Engineer: The target is a two-component system response regulator from the DPANN group, with this sequence: MHSKIMIVDDEEDTVGLIKTLLKKEGYDVVTASSASECLKRLKEDGIDLILLDILMPEMSGRDLCIKLRKSREPYRGKIIYLSVIELLEYRKKYGKEELQKLNISDYITKPFDNRDLIRRVNAILA

The starting design is an 87-residue minibinder: SDGRRVLDDAEALEFLRAVRARHEGYKARGGSTPAEAQEIVDLIRSVRFESRALRRVAEYFLAKVERRGATDRLIDFGLDRLIELAQ

Structure prediction before any mutation:
């Protein structure tokens, strides 16, 4: 059995790259190009990790994360944020403790190194 | 040097709100024409933000526009995210 990862990002090239990298590592991968699609797919069993883009049109990944954690049937798996906003700037805007309060396992800044992304995903799911 | 006007955070917020107001005017007439939508995108491209965070978000937004076209929906989201960050 393989851990299942959902990639939530509206950028098709980014999704394609990450999906290829993670499948090569042996993970099962599903994708969502929007918050609405993410919510629809989460009714599937076994999502162990969400890689979640913060800056998406319509609903931001941050607002989606709040919804995922506070819904009637909350997502209890792991979340890693992906963002062009650097971690320091995120903390200045939203506070130092928000990532802990939302149970965010890691914060990866775009653009990312492919090997670093894989290392961080492996560290969270090992 | 790229020759663009450089905006500090206060100037960026004022500028982005003016650009949003112009875009709202176009939408009120039944939606932006392609030329009007491109004008909004070109205004955002015409300045450089002193803030690194604003520059990275603006570049990310402009890349989306280049791939998908200048639509009212994408422009709305880009301006909203930039204004939120500039506040």
């Amino acid at each position: 059995m393989h851990s299942k990862i959902m990639i939530v990002d509206d950028e098709e090239d980014t999704v394609g790259l990450i999906k290829t990298l993670l499948k090569k590592e042996g993970y099962d991968v599903v994708t969502a190009s929007s918050a609405s699609e993410c919510l629809k797919r989460l009714k599937e069993d076994g999502i162990d990790l969400i890689l979640l883009d913060i800056l998406m049109p319509e609903m931001s990944g941050r607002d989606l994360c709040i919804k995922l954690r506070k819904s009637r049937e909350p997502y209890r798996g792991k979340i890693i944020y992906l963002s062009v906003i650097e971690l320091l700037e995120y903390r200045k805007k939203y506070g130092k403790e928000e990532l802990q309060k939302l149970n965010i396992s890691d914060y990866i800044t775009k653009p990312f190194d492919n090997r670093d992304l894989i290392r961080r995903v492996n560290a969270i799911l090992a | 040097s790229d020759g663009r006007r450089v905006l500090d955070d206060a100037e960026a917020l004022e500028f982005l709100r003016a650009v949003r107001a112009r875009h709202e005017g176009y939408k009120a007439r039944g939606g932006s024409t392609p030329a009007e939508a491109q004008e909004i995108v070109d205004l955002i491209r015409s300045v450089r933000f002193e803030s690194r965070a604003l520059r990275r978000v603006a570049e990310y937004f402009l890349a989306k526009v280049e791939r998908r076209g200048a639509t009212d929906r994408l422009i709305d989201f880009g301006l909203d995210r930039l204004i939120e960050l500039a506040q």

How does it sit on the target?

Analyst: Every structure and effect described here is predicted, not measured. The binder uses its third and fourth helices. Its Val57, Tyr60, Phe77 and Arg81 gather around target Leu55, with Tyr60 also hydrogen-bonding to target Asp53 and Lys110. Salt bridges flank this patch: binder Lys64, Arg67 and Arg68 face the target loop carrying Asp10 and Glu11, while binder Arg52 and Arg73 pair with target Glu86 and Glu58, respectively.

Engineer: With that as the parent sequence, what does Tyr60→Trp/Gln87→Glu do to the binder?

Analyst: Predicted binding is reduced. Besides making its hydrogen bonds, Tyr60 rests against target Glu11, Leu55 and Val84, whereas the terminal Gln87 only grazes target Lys93. The mutant cannot be placed reliably, so its contacts offer no explanation.

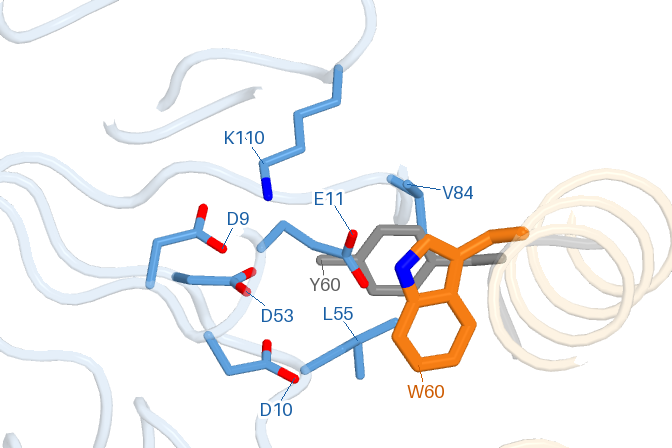
Binder Tyr60→Trp, with the old side chain gray, the new one orange and target residues, including Glu11, Asp53, Leu55 and Lys110, blue. Each close-up shows one of several predicted models, with close polar atoms joined by dashes; the text counts only contacts that most of the models share.

Engineer: What about Val57→Met/Phe77→Arg?

Analyst: That is predicted to be very harmful. Val57 touches target Leu55 and Ile85, and Phe77 covers target Leu55, Met56 and Pro57. No dependable pose emerges for the mutant. A charge probably suits this nonpolar patch poorly, though the longer methionine may also contribute.

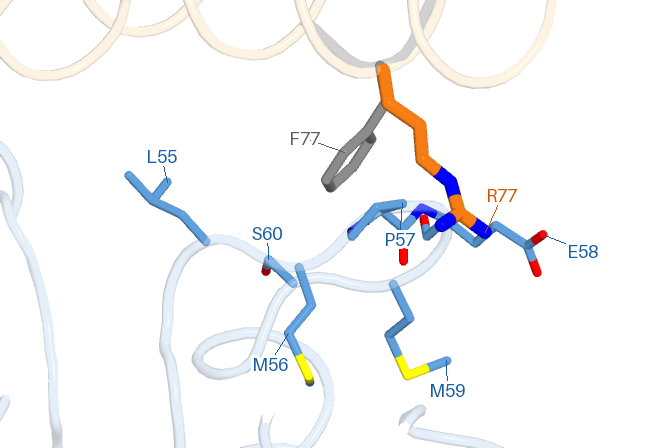
Phe77→Arg, overlaid on the parent's pose, beside target Leu55 through Ser60.

Engineer: And Arg73→Asn/Phe77→Gln, both in helix 4?

Analyst: Predicted binding is greatly reduced. The substitutions remove the charge that pairs with target Glu58 and the ring that lies on the neighbouring loop residues. Where the two amides would sit is uncertain, but neither offers the same chemistry.

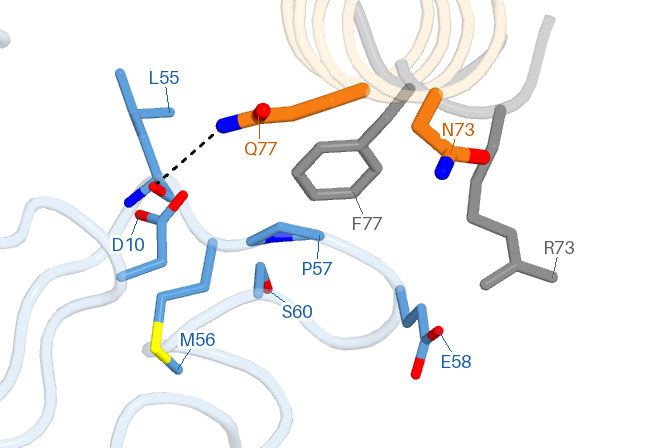
Arg73→Asn/Phe77→Gln near target Leu55, Met56, Pro57 and Glu58.

Engineer: How does Val41→Lys/Arg73→Asp fare?

Analyst: Predicted binding is essentially unchanged, and the parent sequence stays. Position 41, in helix 2, has no lasting contact with the target either way. Asp73 gives up the salt bridge to target Glu58, and binder Val57 and Lys64 lose some packing. That bridge appears dispensable, which suggests Phe77 is the costlier loss in the previous mutant.

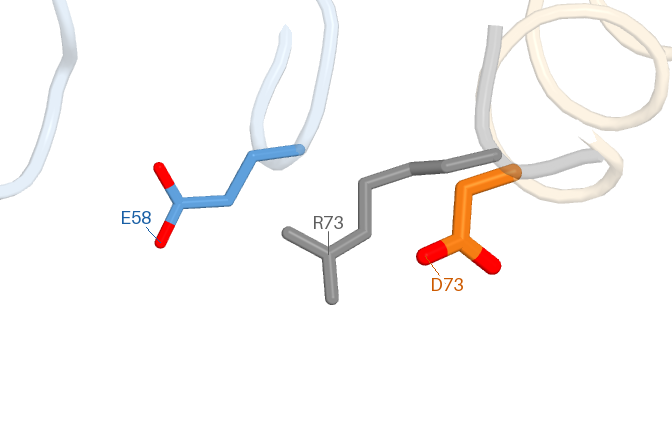
Arg73→Asp with target Glu58.

Engineer: What happens with Tyr60→Trp/Leu85→Trp?

Analyst: Predicted binding is greatly improved, and this mutant becomes the parent sequence. Leu85, in helix 4, has no stable partner on the target, but Trp85 reaches target Ile85, Tyr90, Lys93 and Tyr94. A broad indole ring suits such a collection of aromatic and aliphatic surfaces.

At position 60, tryptophan trades the tyrosine's hydrogen bonds for one to the backbone of target Leu55, and lies against that residue and Met56. Binder Arg56 loses its hydrogen bonds to the target backbone, and Val57 leaves target Ile85. Since Trp60 also appears in the unfavourable first mutant, Trp85 is the likelier source of the gain, though it is not tested alone.

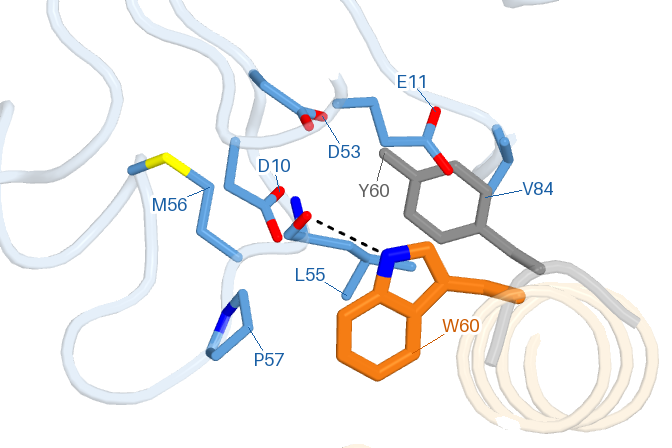
Tyr60→Trp among target Asp53, Leu55, Met56, Pro57 and Val84.

Engineer: From this new parent, what does Arg81→Phe/Trp85→Leu do?

Analyst: It sharply reduces predicted binding. In the parent, Arg81 leans on target Leu55 and hydrogen-bonds to the backbone of target Glu58, a bond that a phenylalanine side chain cannot make. Leucine also lacks the reach of Trp85. Either loss could matter, and the mutant's placement is unresolved.

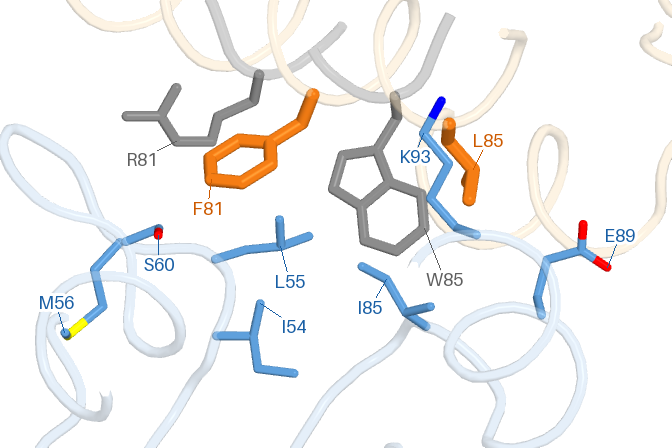
Arg81→Phe/Trp85→Leu with target Leu55, Met56, Ile85 and Lys93.

Engineer: And Trp60→Thr/Lys64→Arg, in helix 3?

Analyst: The pair is predicted to be harmful. Arg64 keeps the salt bridges to target Asp10 and Glu11 but not the contact with Pro57. Thr60 merely brushes target Leu55 and Val84, without the tryptophan's backbone bond, and binder Arg81 loses its own. Preserving charge apparently cannot make up for a looser fit.

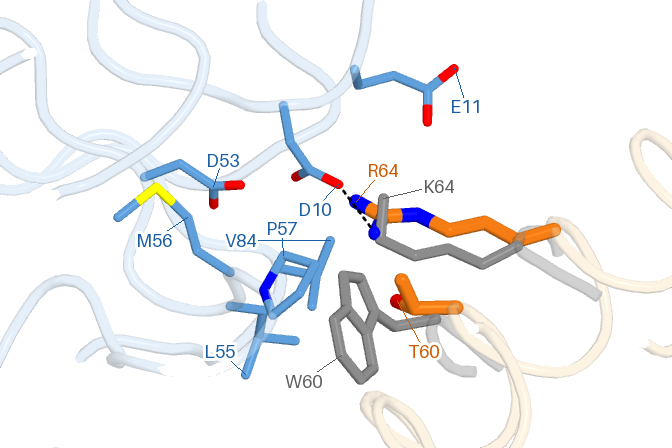
Trp60→Thr/Lys64→Arg beside target Asp10, Glu11, Leu55 and Pro57.

Engineer: What comes of Arg68→Ala/Glu84→Ser?

Analyst: A large reduction in predicted binding. Arg68 holds target Asp10 through a salt bridge and a backbone hydrogen bond, and alanine makes neither. Ser84 retains the main-chain bond to target Lys93 but loses the hydrogen bond to target Tyr94, presumably being too short. The cost cannot be divided between the two sites.

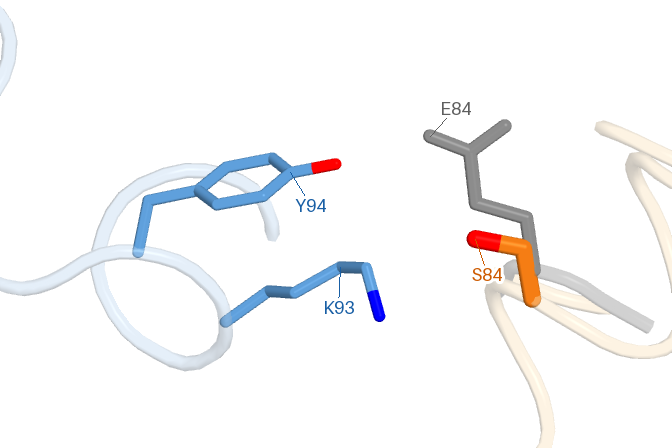
Glu84→Ser with target Lys93 and Tyr94.

Engineer: How about Arg52→Lys/Glu84→Ile?

Analyst: Predicted binding is reduced. Arg52 lies along target Glu86 and Glu89 and pairs with the former, while lysine hardly reaches either despite its matching charge. Ile84 cannot hydrogen-bond to target Tyr94, and binder Trp60 slips off target Met56. Arginine's reach and glutamate's polar tip may both count.

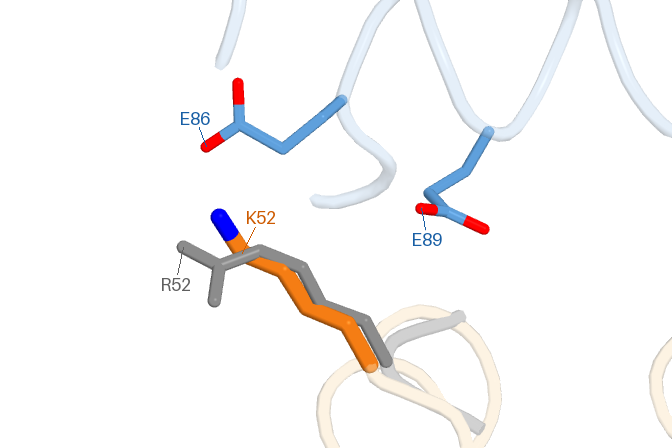
Arg52→Lys facing target Glu86 and Glu89.

Engineer: What is the effect of Trp60→Ala/Phe77→Leu?

Analyst: It is predicted to be severely harmful. Ala60 gives up the hold on target Leu55 and Met56, and Leu77 touches target Pro57 but no longer Glu58. The bridge from binder Lys64 to target Glu11 also goes, as does Arg81's backbone bond. Removing both rings probably leaves the target's central loop poorly supported.

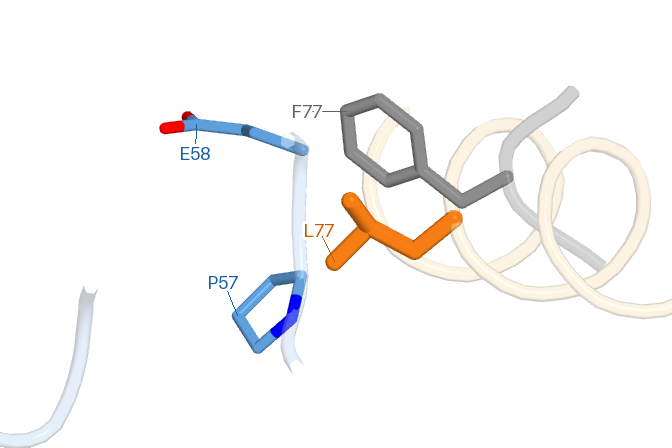
Phe77→Leu next to target Pro57 and Glu58.

Engineer: And Arg52→Thr/Phe77→Val?

Analyst: This mutant has reduced predicted binding. Thr52 loses the salt bridge to target Glu86 and only skims Glu89. Val77 keeps target Pro57 but loses Glu58. Both replacements seem too short to cover the original surfaces.

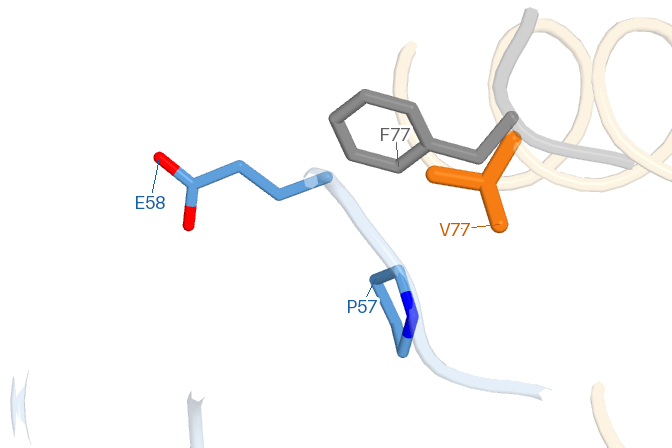
Phe77→Val with target Pro57 and Glu58.

Engineer: What does Lys64→Tyr/Arg67→Tyr do?

Analyst: It reduces predicted binding. Tyr64 still meets target Pro57, and Tyr67 finds a hydrogen bond to target Glu12, but these positions no longer form salt bridges with target Asp10 or Glu11. Binder Trp60 and Arg81 also lose their bonds to the target backbone. Neutral rings look like a poorer match for this acidic loop.

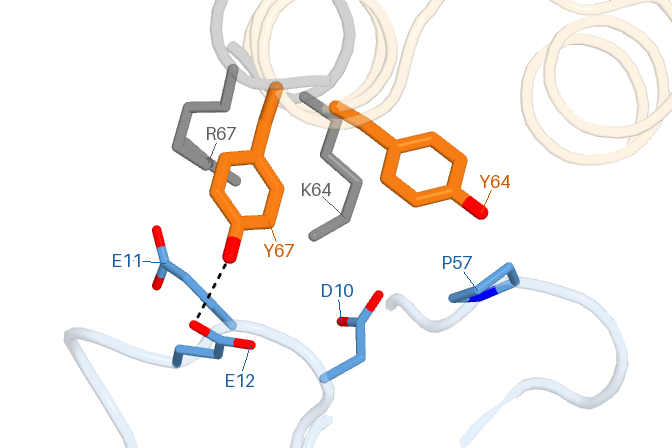
Lys64→Tyr/Arg67→Tyr near target Asp10, Glu11, Glu12 and Pro57.

Engineer: How does Arg56→Ile/Arg67→Pro compare?

Analyst: It is predicted to be harmless, but is not carried forward. Ile56 stays against target Val84 and exchanges a salt bridge with target Glu86 for packing on its neighbour Ile85. Pro67 leaves target Glu11, binder Arg68 releases target Asp10, and Arg81 loses its backbone bond. The new nonpolar contact may compensate, but the contacts do not fully explain such tolerance, especially as proline tends to disrupt helices.

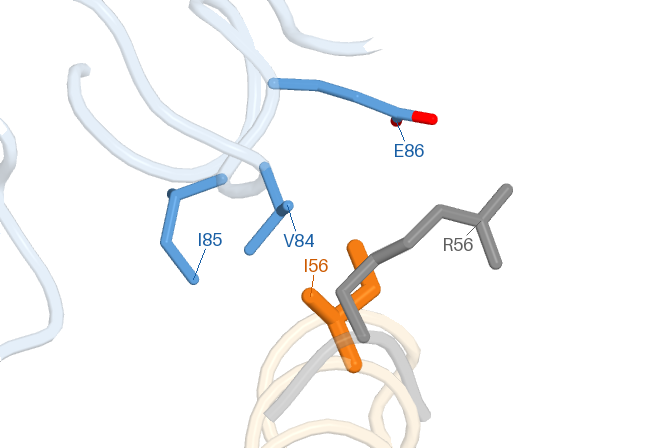
Arg56→Ile beside target Val84, Ile85 and Glu86.

Engineer: And Arg56→Trp/Phe77→Met?

Analyst: Here predicted binding is strongly reduced. Trp56 rests on target Ile85 and Glu86 without a salt bridge, Met77 keeps target Pro57 and Glu58, and binder Arg81 loses its backbone bond. The previous mutant tolerates those same polar losses, so the contacts leave this drop unexplained. Bulk at 56 or the missing ring at 77 may be responsible.

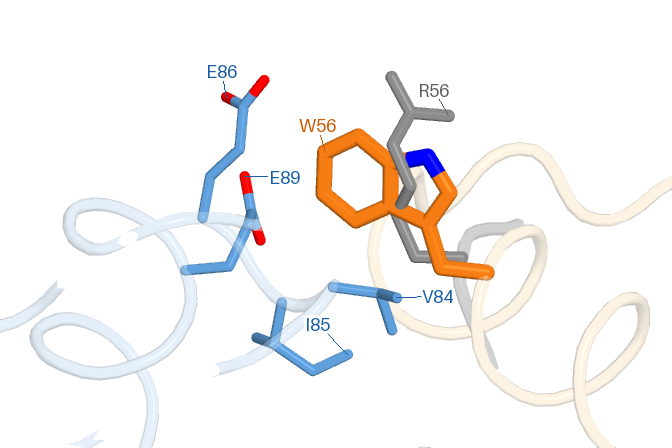
Arg56→Trp with target Val84, Ile85, Glu86 and Glu89.

Engineer: What about Phe77→Glu/Trp85→Ala?

Analyst: Together they are predicted to be very harmful. The mutant has no trustworthy pose, but glutamate would bring a negative charge near target Glu58, and alanine could hardly fill the tryptophan's place by target Tyr90 and Tyr94.

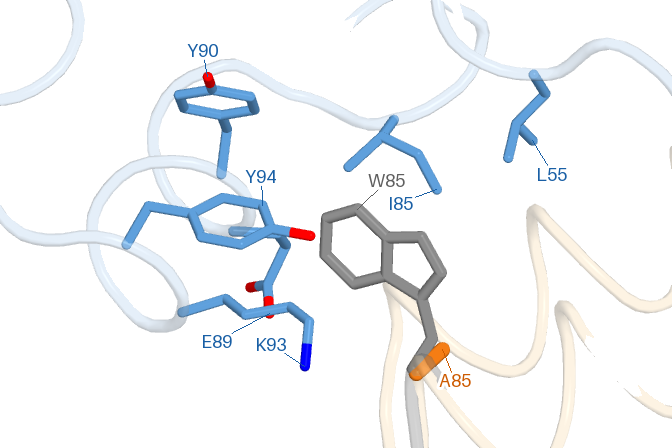
Trp85→Ala, overlaid on the parent's pose, with target Ile85, Tyr90, Lys93 and Tyr94.

Engineer: How does Trp60→Tyr/Arg68→Tyr turn out?

Analyst: Predicted binding is about the same, so the parent sequence is kept. Tyr60 settles on target Leu55 and Val84, and Tyr68 hydrogen-bonds to target Glu11 in place of Asp10. Binder Phe77 shifts from target Glu58 toward Leu55 and Met56, binder Arg81 loses its backbone bond, and binder Glu84 nears the like-charged target Asp63. With Trp85 present, either ring seems acceptable at 60.

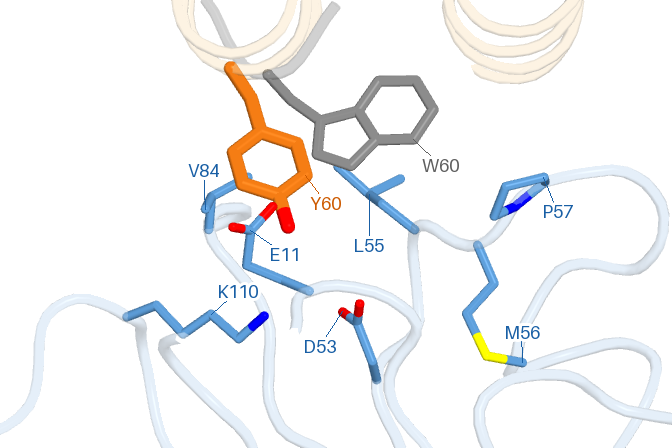
Trp60→Tyr among target Asp53, Leu55, Met56 and Val84.

Engineer: And Trp60→Ser/Trp85→Leu?

Analyst: Predicted binding is greatly reduced. One ring is taken from target Leu55 and Met56, the other from the patch around target Tyr90, and no clear binding arrangement remains. Smaller side chains presumably cannot supply that much packing.

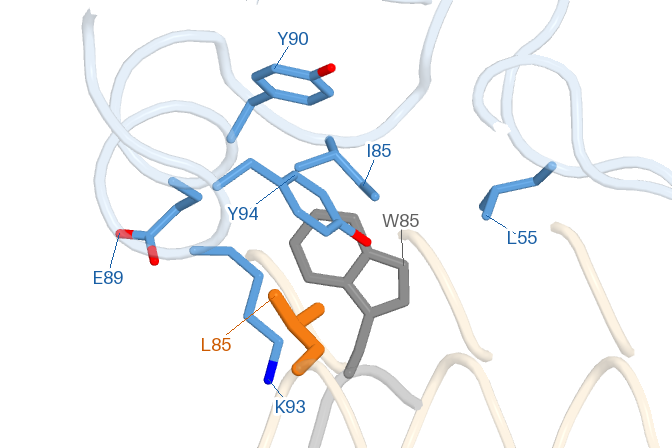
Trp85→Leu near target Ile85, Tyr90, Lys93 and Tyr94.

Engineer: What does Gly25→Ala/Leu79→Phe do?

Analyst: It is predicted to be helpful, and this mutant becomes the parent sequence. Neither position, in helices 1 and 4 respectively, touches the target consistently before or after, so direct contacts do not explain the gain. Alanine favours helices more than glycine does, and phenylalanine might fill out the binder's core, so a steadier fold is one possibility.

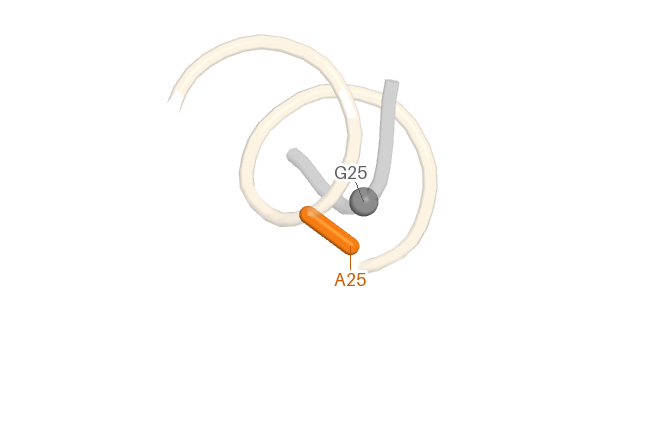
Gly25→Ala, with no target residue close enough to draw.

Engineer: How about Ala53→Ser/Arg67→Glu?

Analyst: Predicted binding is reduced relative to the new parent. Ser53 touches target Glu89 as alanine does, but Glu67 loses the salt bridge to target Glu11. Binder Arg68 loses its bridge to that residue too, and Arg52 and Lys64 shed some packing. Since a mutant with proline at 67 is tolerated, charge repulsion may matter more than the missing arginine, although the serine could contribute.

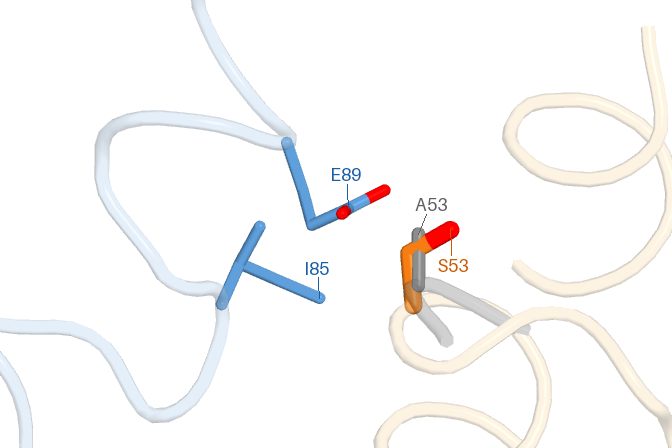
Ala53→Ser beside target Ile85 and Glu89.

Engineer: Which design is best overall?

Analyst: The one carrying Gly25→Ala/Tyr60→Trp/Leu79→Phe/Leu85→Trp. Its predicted binding is greatly improved over the start, and its interface is modelled with confidence. Its sequence is: SDGRRVLDDAEALEFLRAVRARHEAYKARGGSTPAEAQEIVDLIRSVRFESRALRRVAEWFLAKVERRGATDRLIDFGFDRLIEWAQ

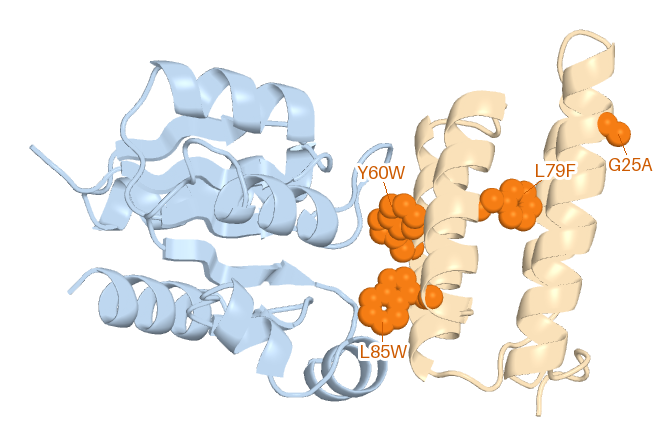
The whole final complex, with the target pale blue, the binder pale orange and side chains that differ from the start as orange spheres.

Engineer: So what does this target want from a binder?

Analyst: The predictions favour aromatic side chains at the heart of the interface: tryptophan at binder position 85 against target Ile85, Tyr90, Lys93 and Tyr94, tryptophan or tyrosine at 60 against target Leu55, and phenylalanine at 77 over target Pro57. Around these they favour long, charged side chains, with Lys64 by target Asp10 and Glu11, Arg52 by target Glu86, Arg81 along the backbone of the target's central loop, and Glu84 reaching target Tyr94. Away from the interface, binder Ala25 and Phe79 are favoured as a pair.

Binder positions 56, 67, 68 and 73 each tolerate some replacement, so not every salt bridge appears necessary. The predictions argue against shrinking the aromatic residues, making position 77 polar, or placing negative charge opposite target Glu11. Because every mutant carries two substitutions, these preferences for individual positions remain inferences.